Interviewer: The target is a NinB family protein from Rhizobiaceae: MANDSAFFVIDSMEKRRAAVEFVARIASNPIMSVEVKPHRRSRSVAQNRLYWMWIHVLAEHTGYDEQELHLYFREHFLGYEPIIIREKRVFTLKSTTELTVRQFTDYLNRIGRVAYFLEVTLPYPDEADFALNNKGEPMN

The starting design is a 90-residue minibinder: MTRDEVMENARFLMGDLGFALRKQRERRARGEHRESRPRRRFFRLLIRLGRILVPAAIREAREVDDPDDKREFREQARFIRRAARDLARQ

The two are predicted to dock like this:
């Protein structure tokens, strides 16, 4: 059995019950772990696709490559965060993969304002072959 | 343009100009001395935006009471003017 993990989002009594029933059935062989954390909605696939589409358009208009702009926006809007390397604290540029849906929406809005100021038209969700709901999720 | 809009747009333009100059310096250090046509057009846009924002920041610096804001508007205007001039010489 190659993949025996389970993931539950506890947003209802039904989901809670299902998670409890699953844990109750776990055998001690193999040794299993159970992890419970506050659920945070990570950035969506749609938001990430929109971001790279915006990066592409901006790269065409500015003459910079996409990775240069990706680093620029992270440095300008996200900043640096500490990490531990060989037991030393080193500051590294914050990753977009760490952003929640709300944080990513704010990030995109800031980039949109830069684009507007630079007279660059960016595609919005409907123009990018998908739509986002009020939470920044695709509407399929 | 409101005072807050001048402050925010000037901060963005400072970032854009700083990025452009830094990347130009890096390209020249590796022997790439010609700017592409899209990048030259982008530089002209940044310079044009500076011609709008520098006078606006100078005006706000004269009118605002807060000494920290006054100093920031002056610093923004000075940086943008110098950076745009440096970019234009290229």
């Amino acid at each position: 059995m190659a993949n025996d993990s389970a993931f539950f989002v506890i947003d209802s009594m039904e989901k809670r019950r299902a998670a409890v029933e699953f844990v109750a059935r776990i055998a001690s062989n193999p040794i299993m772990s159970v992890e419970v954390k506050p659920h945070r909605r990570s950035r969506s696939v749609a938001q990430n696709r929109l971001y790279w589409m915006w990066i592409h358009v901006l790269a065409e208009h500015t003459g910079y490559d996409e990775q240069e702009l990706h680093l620029y926006f992270r440095e300008h809007f996200l900043g640096y965060e500490p990490i531990i390397i060989r037991e030393k604290r080193v500051f590294t540029l914050k990753s977009t993969t760490e952003l929640t849906v709300r944080q990513f929406t704010d990030y995109l809005n800031r980039i949109g304002r830069v684009a507007y100021f630079l007279e660059v038209t960016l595609p919005y969700p409907d123009e990018a072959d998908f739509a986002l709901n009020n939470k920044g999720e695709p509407m399929n | 343009m409101t005072r807050d809009e001048v402050m925010e747009n000037a901060r963005f333009l400072m970032g854009d100009l700083g990025f452009a100059l830094r990347k130009q310096r890096e390209r020249r250090a590796r022997g790439e001395h010609r700017e592409s046509r899209p990048r030259r057009r982008f530089f002209r846009l940044l310079i044009r935006l500076g011609r709008i924002l520098v006078p606006a920041a100078i005006r706000e610096a004269r009118e605002v009471d807060d000494p920290d804001d006054k100093r920031e508007f002056r610093e923004q205007a000075r940086f943008i003017r110098r950076a745009a001039r440096d970019l234009a010489r290229q």

Designer: All structures and binding outcomes here are computer predictions, not measurements.

Interviewer: Should the variant with R27I and F42H be considered a downgrade from the starting design?

Designer: Yes, a predicted downgrade. Binder helix 1 loses a positive charge and helix 2 gains a more polar ring. Neither design has a reliable placement on the target, so contacts cannot explain the result or single out one replacement.

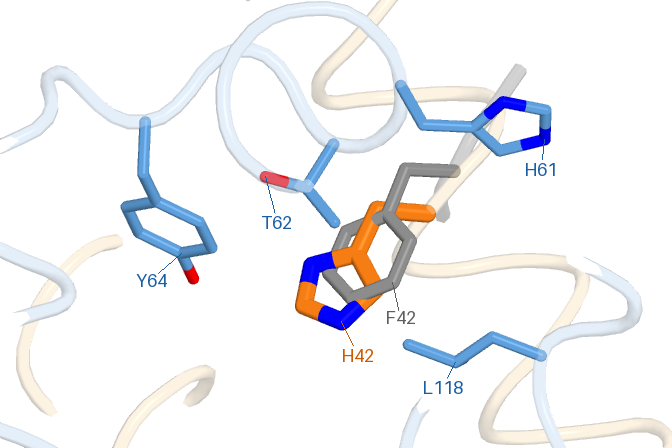
F42H near target H61, T62, Y64 and L118, with the old side chain gray, the new one orange and target residues blue. Dashes in these pictures mark polar contacts in a single prediction; the text counts only contacts that most of the models share.

Interviewer: Would E8L be a step backward?

Designer: Yes, predicted binding worsens. An acid on helix 1 becomes hydrophobic, but the binder's position remains too uncertain to say why that hurts.

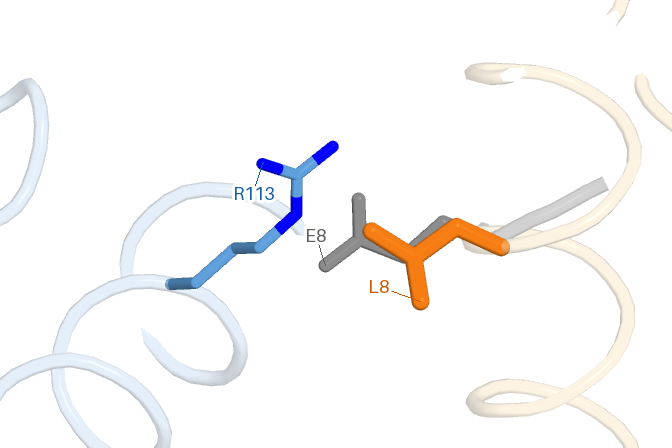
E8L with target R113.

Interviewer: Could K23E give the binder a tighter hold?

Designer: No, a looser hold is predicted. It reverses a charge on helix 1, with no dependable contacts before or after.

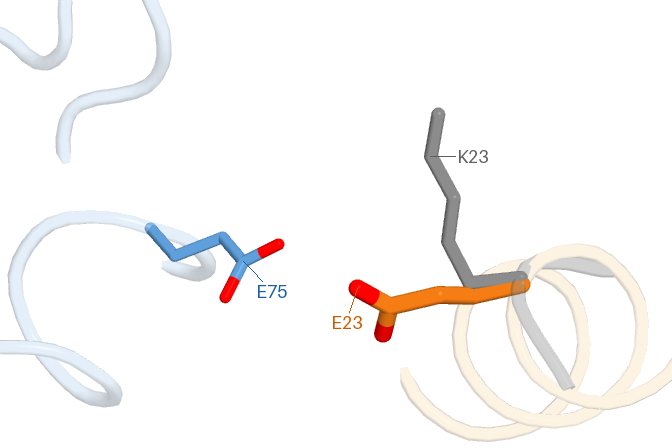
K23E with target E75, the old binder overlaid on the new pose.

Interviewer: Is the F42N variant worse at binding?

Designer: Yes, it is predicted to be worse. A small amide takes the place of an aromatic ring on helix 2, and the docking is still unresolved.

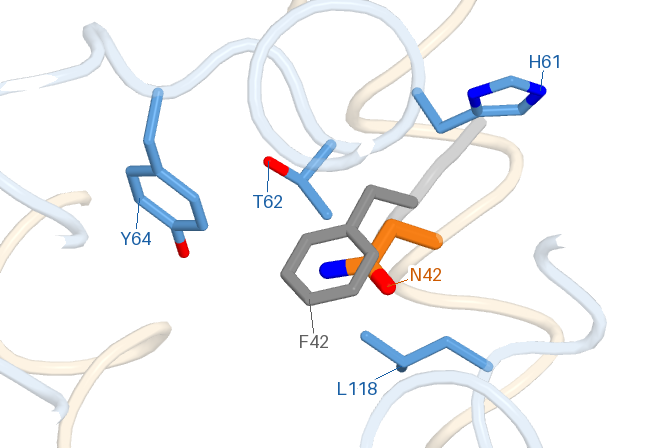
F42N with target H61, T62, Y64 and L118.

Interviewer: Tell me whether R39W affects binding.

Designer: It seems to: computed binding weakens. Helix 2 trades a flexible, positive side chain for a bulky ring without finding a convincing fit.

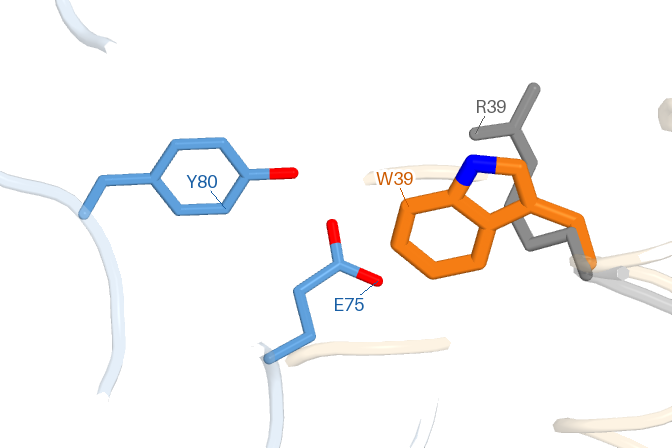
R39W with target E75 and Y80, the old binder overlaid on the new pose.

Interviewer: Should F12Y count as a downgrade?

Designer: Yes, in the prediction. It only adds a hydroxyl to a ring on helix 1, and no trustworthy contacts account for the decline.

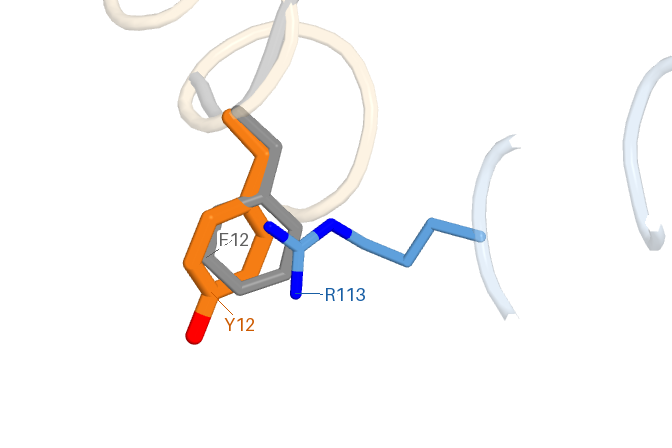
F12Y with target R113, the old binder overlaid on the new pose.

Interviewer: Would K23H set the binder back?

Designer: Yes, modelled binding worsens. Both replacements tried here give up lysine's positive charge, but with the placement unsettled, that is only a possible cause.

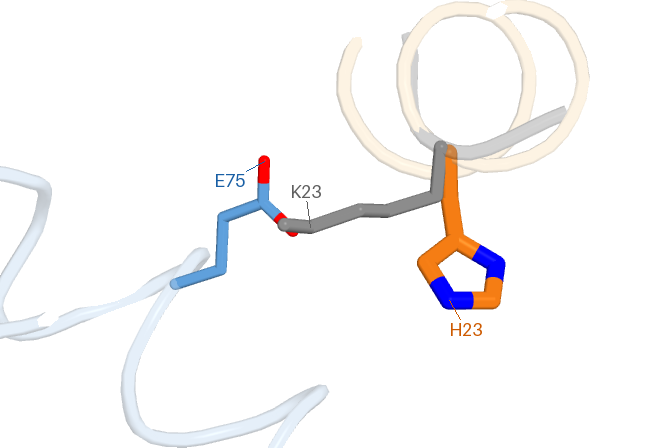
K23H with target E75, the old binder overlaid on the new pose.

Interviewer: Could P38I tighten the hold?

Designer: No, it is expected to loosen it. Isoleucine lifts proline's backbone constraint in helix 2 and adds bulk, yet no clear binding arrangement emerges.

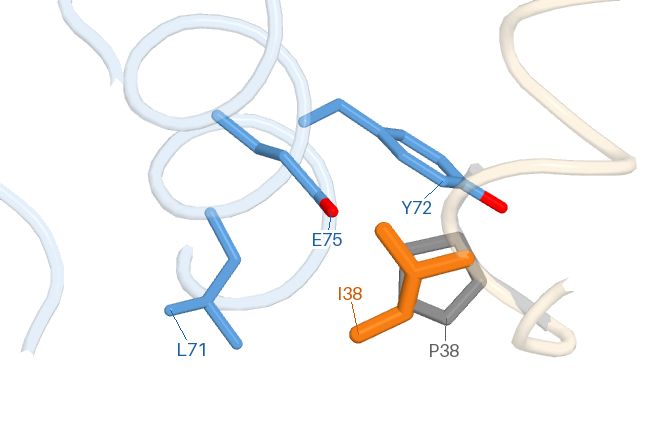
P38I with target L71, Y72 and E75, the old binder overlaid on the new pose.

Interviewer: Is R39F worse than the best design so far?

Designer: Yes, it is predicted to be worse. Like tryptophan, phenylalanine swaps this charge for a ring and leaves the interface undefined. The starting design remains the best so far.

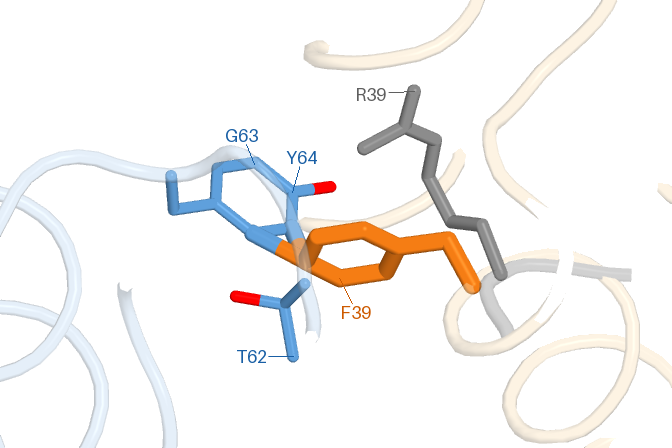
R39F with target T62, G63 and Y64.

Interviewer: Does F43H affect how the binder binds?

Designer: It seems to: predicted binding improves greatly. The binder now takes up a well-defined position, with H43 on helix 2 hydrogen bonding to target Y64. Histidine keeps a flat ring but adds nitrogens that can make such a bond, which may help fix the orientation. F43H is carried forward.

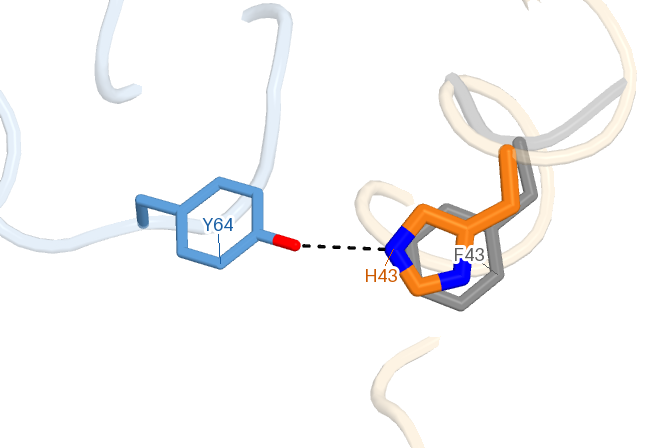
F43H with target Y64.

Interviewer: Is L49K a downgrade from that design?

Designer: No, a predicted upgrade. On helix 2, L49 rests against target F117. Lysine keeps that contact, hydrogen bonds to the F117 backbone, and lies against target E119, forming a salt bridge. It probably suits this spot because its carbon chain can cover the ring while its charged tip reaches polar partners. K49 stays.

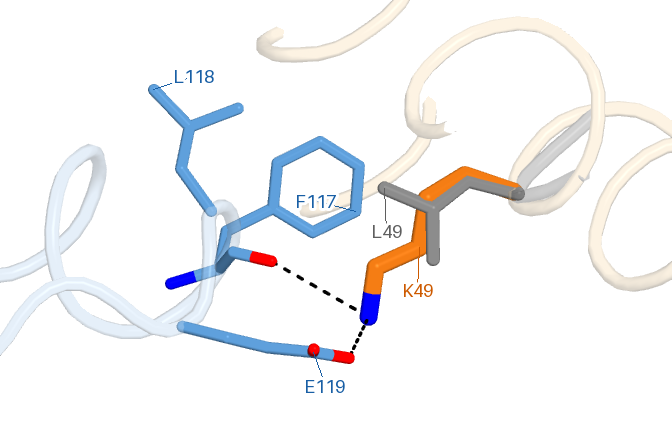
L49K with target F117, L118 and E119.

Interviewer: Would D16F be a step backward?

Designer: No, a step forward in the model. The aspartate on helix 1 has both a side-chain and a backbone hydrogen bond to target Y72. Phenylalanine keeps only the backbone one, but nestles against target Y64, L69 and Y72. Covering these aromatic and hydrophobic residues seems worth more than the lost bond.

The neighbors shift too. Binder E8 takes over from F12 against target R113, and F12 now leans on Y72, bonding to it through the backbone in place of binder G15. Binder L13 leaves target F117. D16F joins the best design so far.

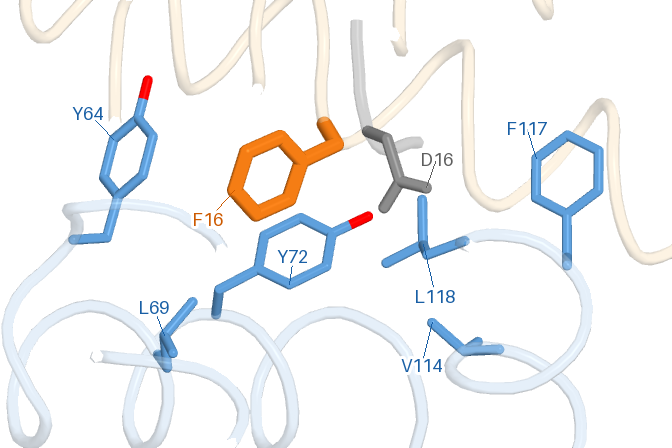
D16F with target Y64, L69, Y72, V114, F117 and L118.

Interviewer: Could H43A together with K49L give a tighter hold?

Designer: No, the computed hold is looser. Alanine loses histidine's hydrogen bond and packing with target Y64 and makes no lasting contact. Leucine touches target F117 and L118 but gives up the backbone hydrogen bond and the E119 salt bridge. Both losses may matter, though this trial cannot separate them. H43 and K49 remain.

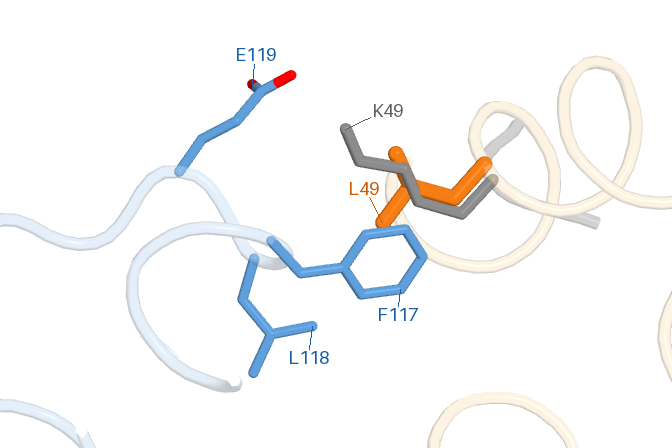
K49L with target F117, L118 and E119.

Interviewer: Is the P38G variant worse at binding?

Designer: No, it is predicted to be about equivalent. The proline only grazes target E60, H61, T62 and G63, and glycine just brushes the last two. Binder F42 picks up a contact with target H61, to no evident benefit. Position 38 seems peripheral in this arrangement, and proline is retained.

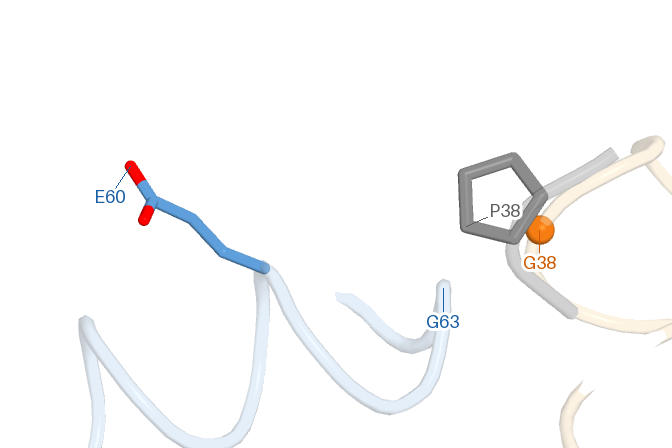
P38G with target E60 and G63.

Interviewer: Tell me whether F16K affects binding.

Designer: It seems to: predicted binding weakens sharply. Lysine keeps the backbone hydrogen bond and packing with target Y72 but loses Y64 and L69. Binder K23 also loses its salt bridge to target E68. With aspartate also faring worse than phenylalanine, the likely lesson is that this patch prefers a hydrophobic side chain to either charge. F16 stays.

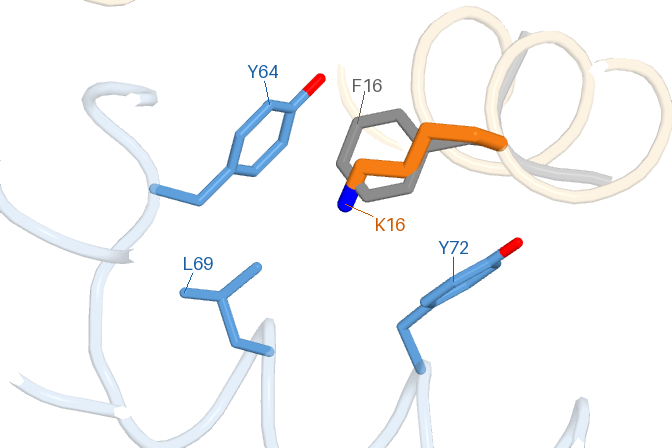
F16K with target Y64, L69 and Y72.

Interviewer: Should F12N with F16M be considered a downgrade?

Designer: No, an upgrade by prediction, and both are kept. Beforehand, binder F12 lies against target Y72, V114, F117 and L118, with a backbone hydrogen bond to Y72. The smaller asparagine instead hydrogen bonds to target H76 and touches F77 and V114. Methionine keeps position 16's backbone bond and packing with Y72, and moves from Y64 and L69 to V114, F117 and L118. Binder L13 regains target F117, and binder F19 picks up L69.

Flexible methionine plausibly fills the hydrophobic space F12 vacates, while asparagine adds a polar link. Neither is tried alone, so the gain belongs to the pair.

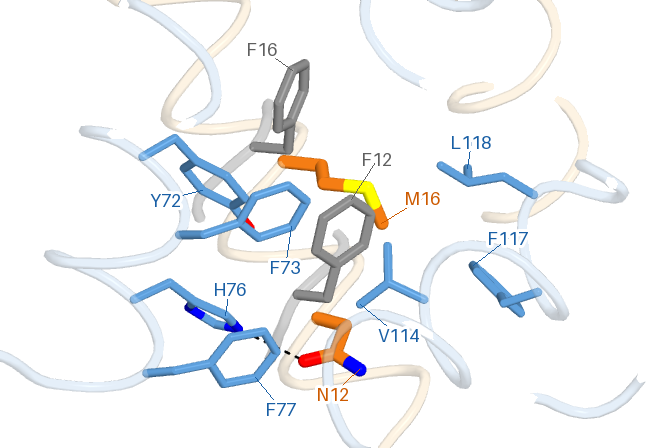
F12N and F16M with target Y72, F73, H76, F77, V114, F117 and L118.

Interviewer: Which design is best overall?

Designer: The one carrying F12N, D16M, F43H and L49K. It has a confidently modelled interface and is predicted to bind far better than the start: MTRDEVMENARNLMGMLGFALRKQRERRARGEHRESRPRRRFHRLLIRKGRILVPAAIREAREVDDPDDKREFREQARFIRRAARDLARQ

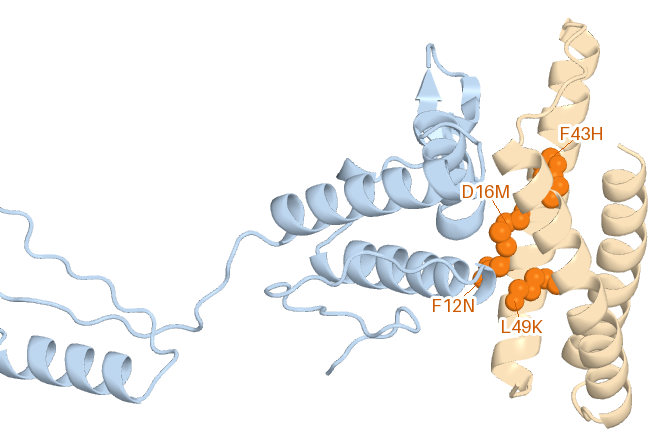
The whole final complex, with the target pale blue, the binder pale orange and side chains that differ from the start as orange spheres.

Interviewer: What does this target want from a binder?

Designer: The predictions favor a hydrophobic center with polar partners around it. On binder helix 1, M16 covers target Y72, V114, F117 and L118, while F19 covers Y64, L69 and Y72, and L13 meets F117. From helix 2, F42 and L45 reach target L118, and L53 reaches F117.

Around that center, they favor a hydrogen-bonding ring at binder 43 for target Y64, a long positive side chain at 49 for F117 and E119, and, alongside M16, a small amide at 12 for H76. Further modelled salt bridges join binder E8 to target R113, R22 to E75, K23 and R39 to E68, and R48 to E119, though their individual worth is not established.

Above all, the predictions argue against a charge at binder 16, and against stripping the polar groups from 43 and 49. They also disfavor the replacements tried at 8, 23, 39 and 42, but that evidence is weaker because it comes from designs with no settled placement on the target.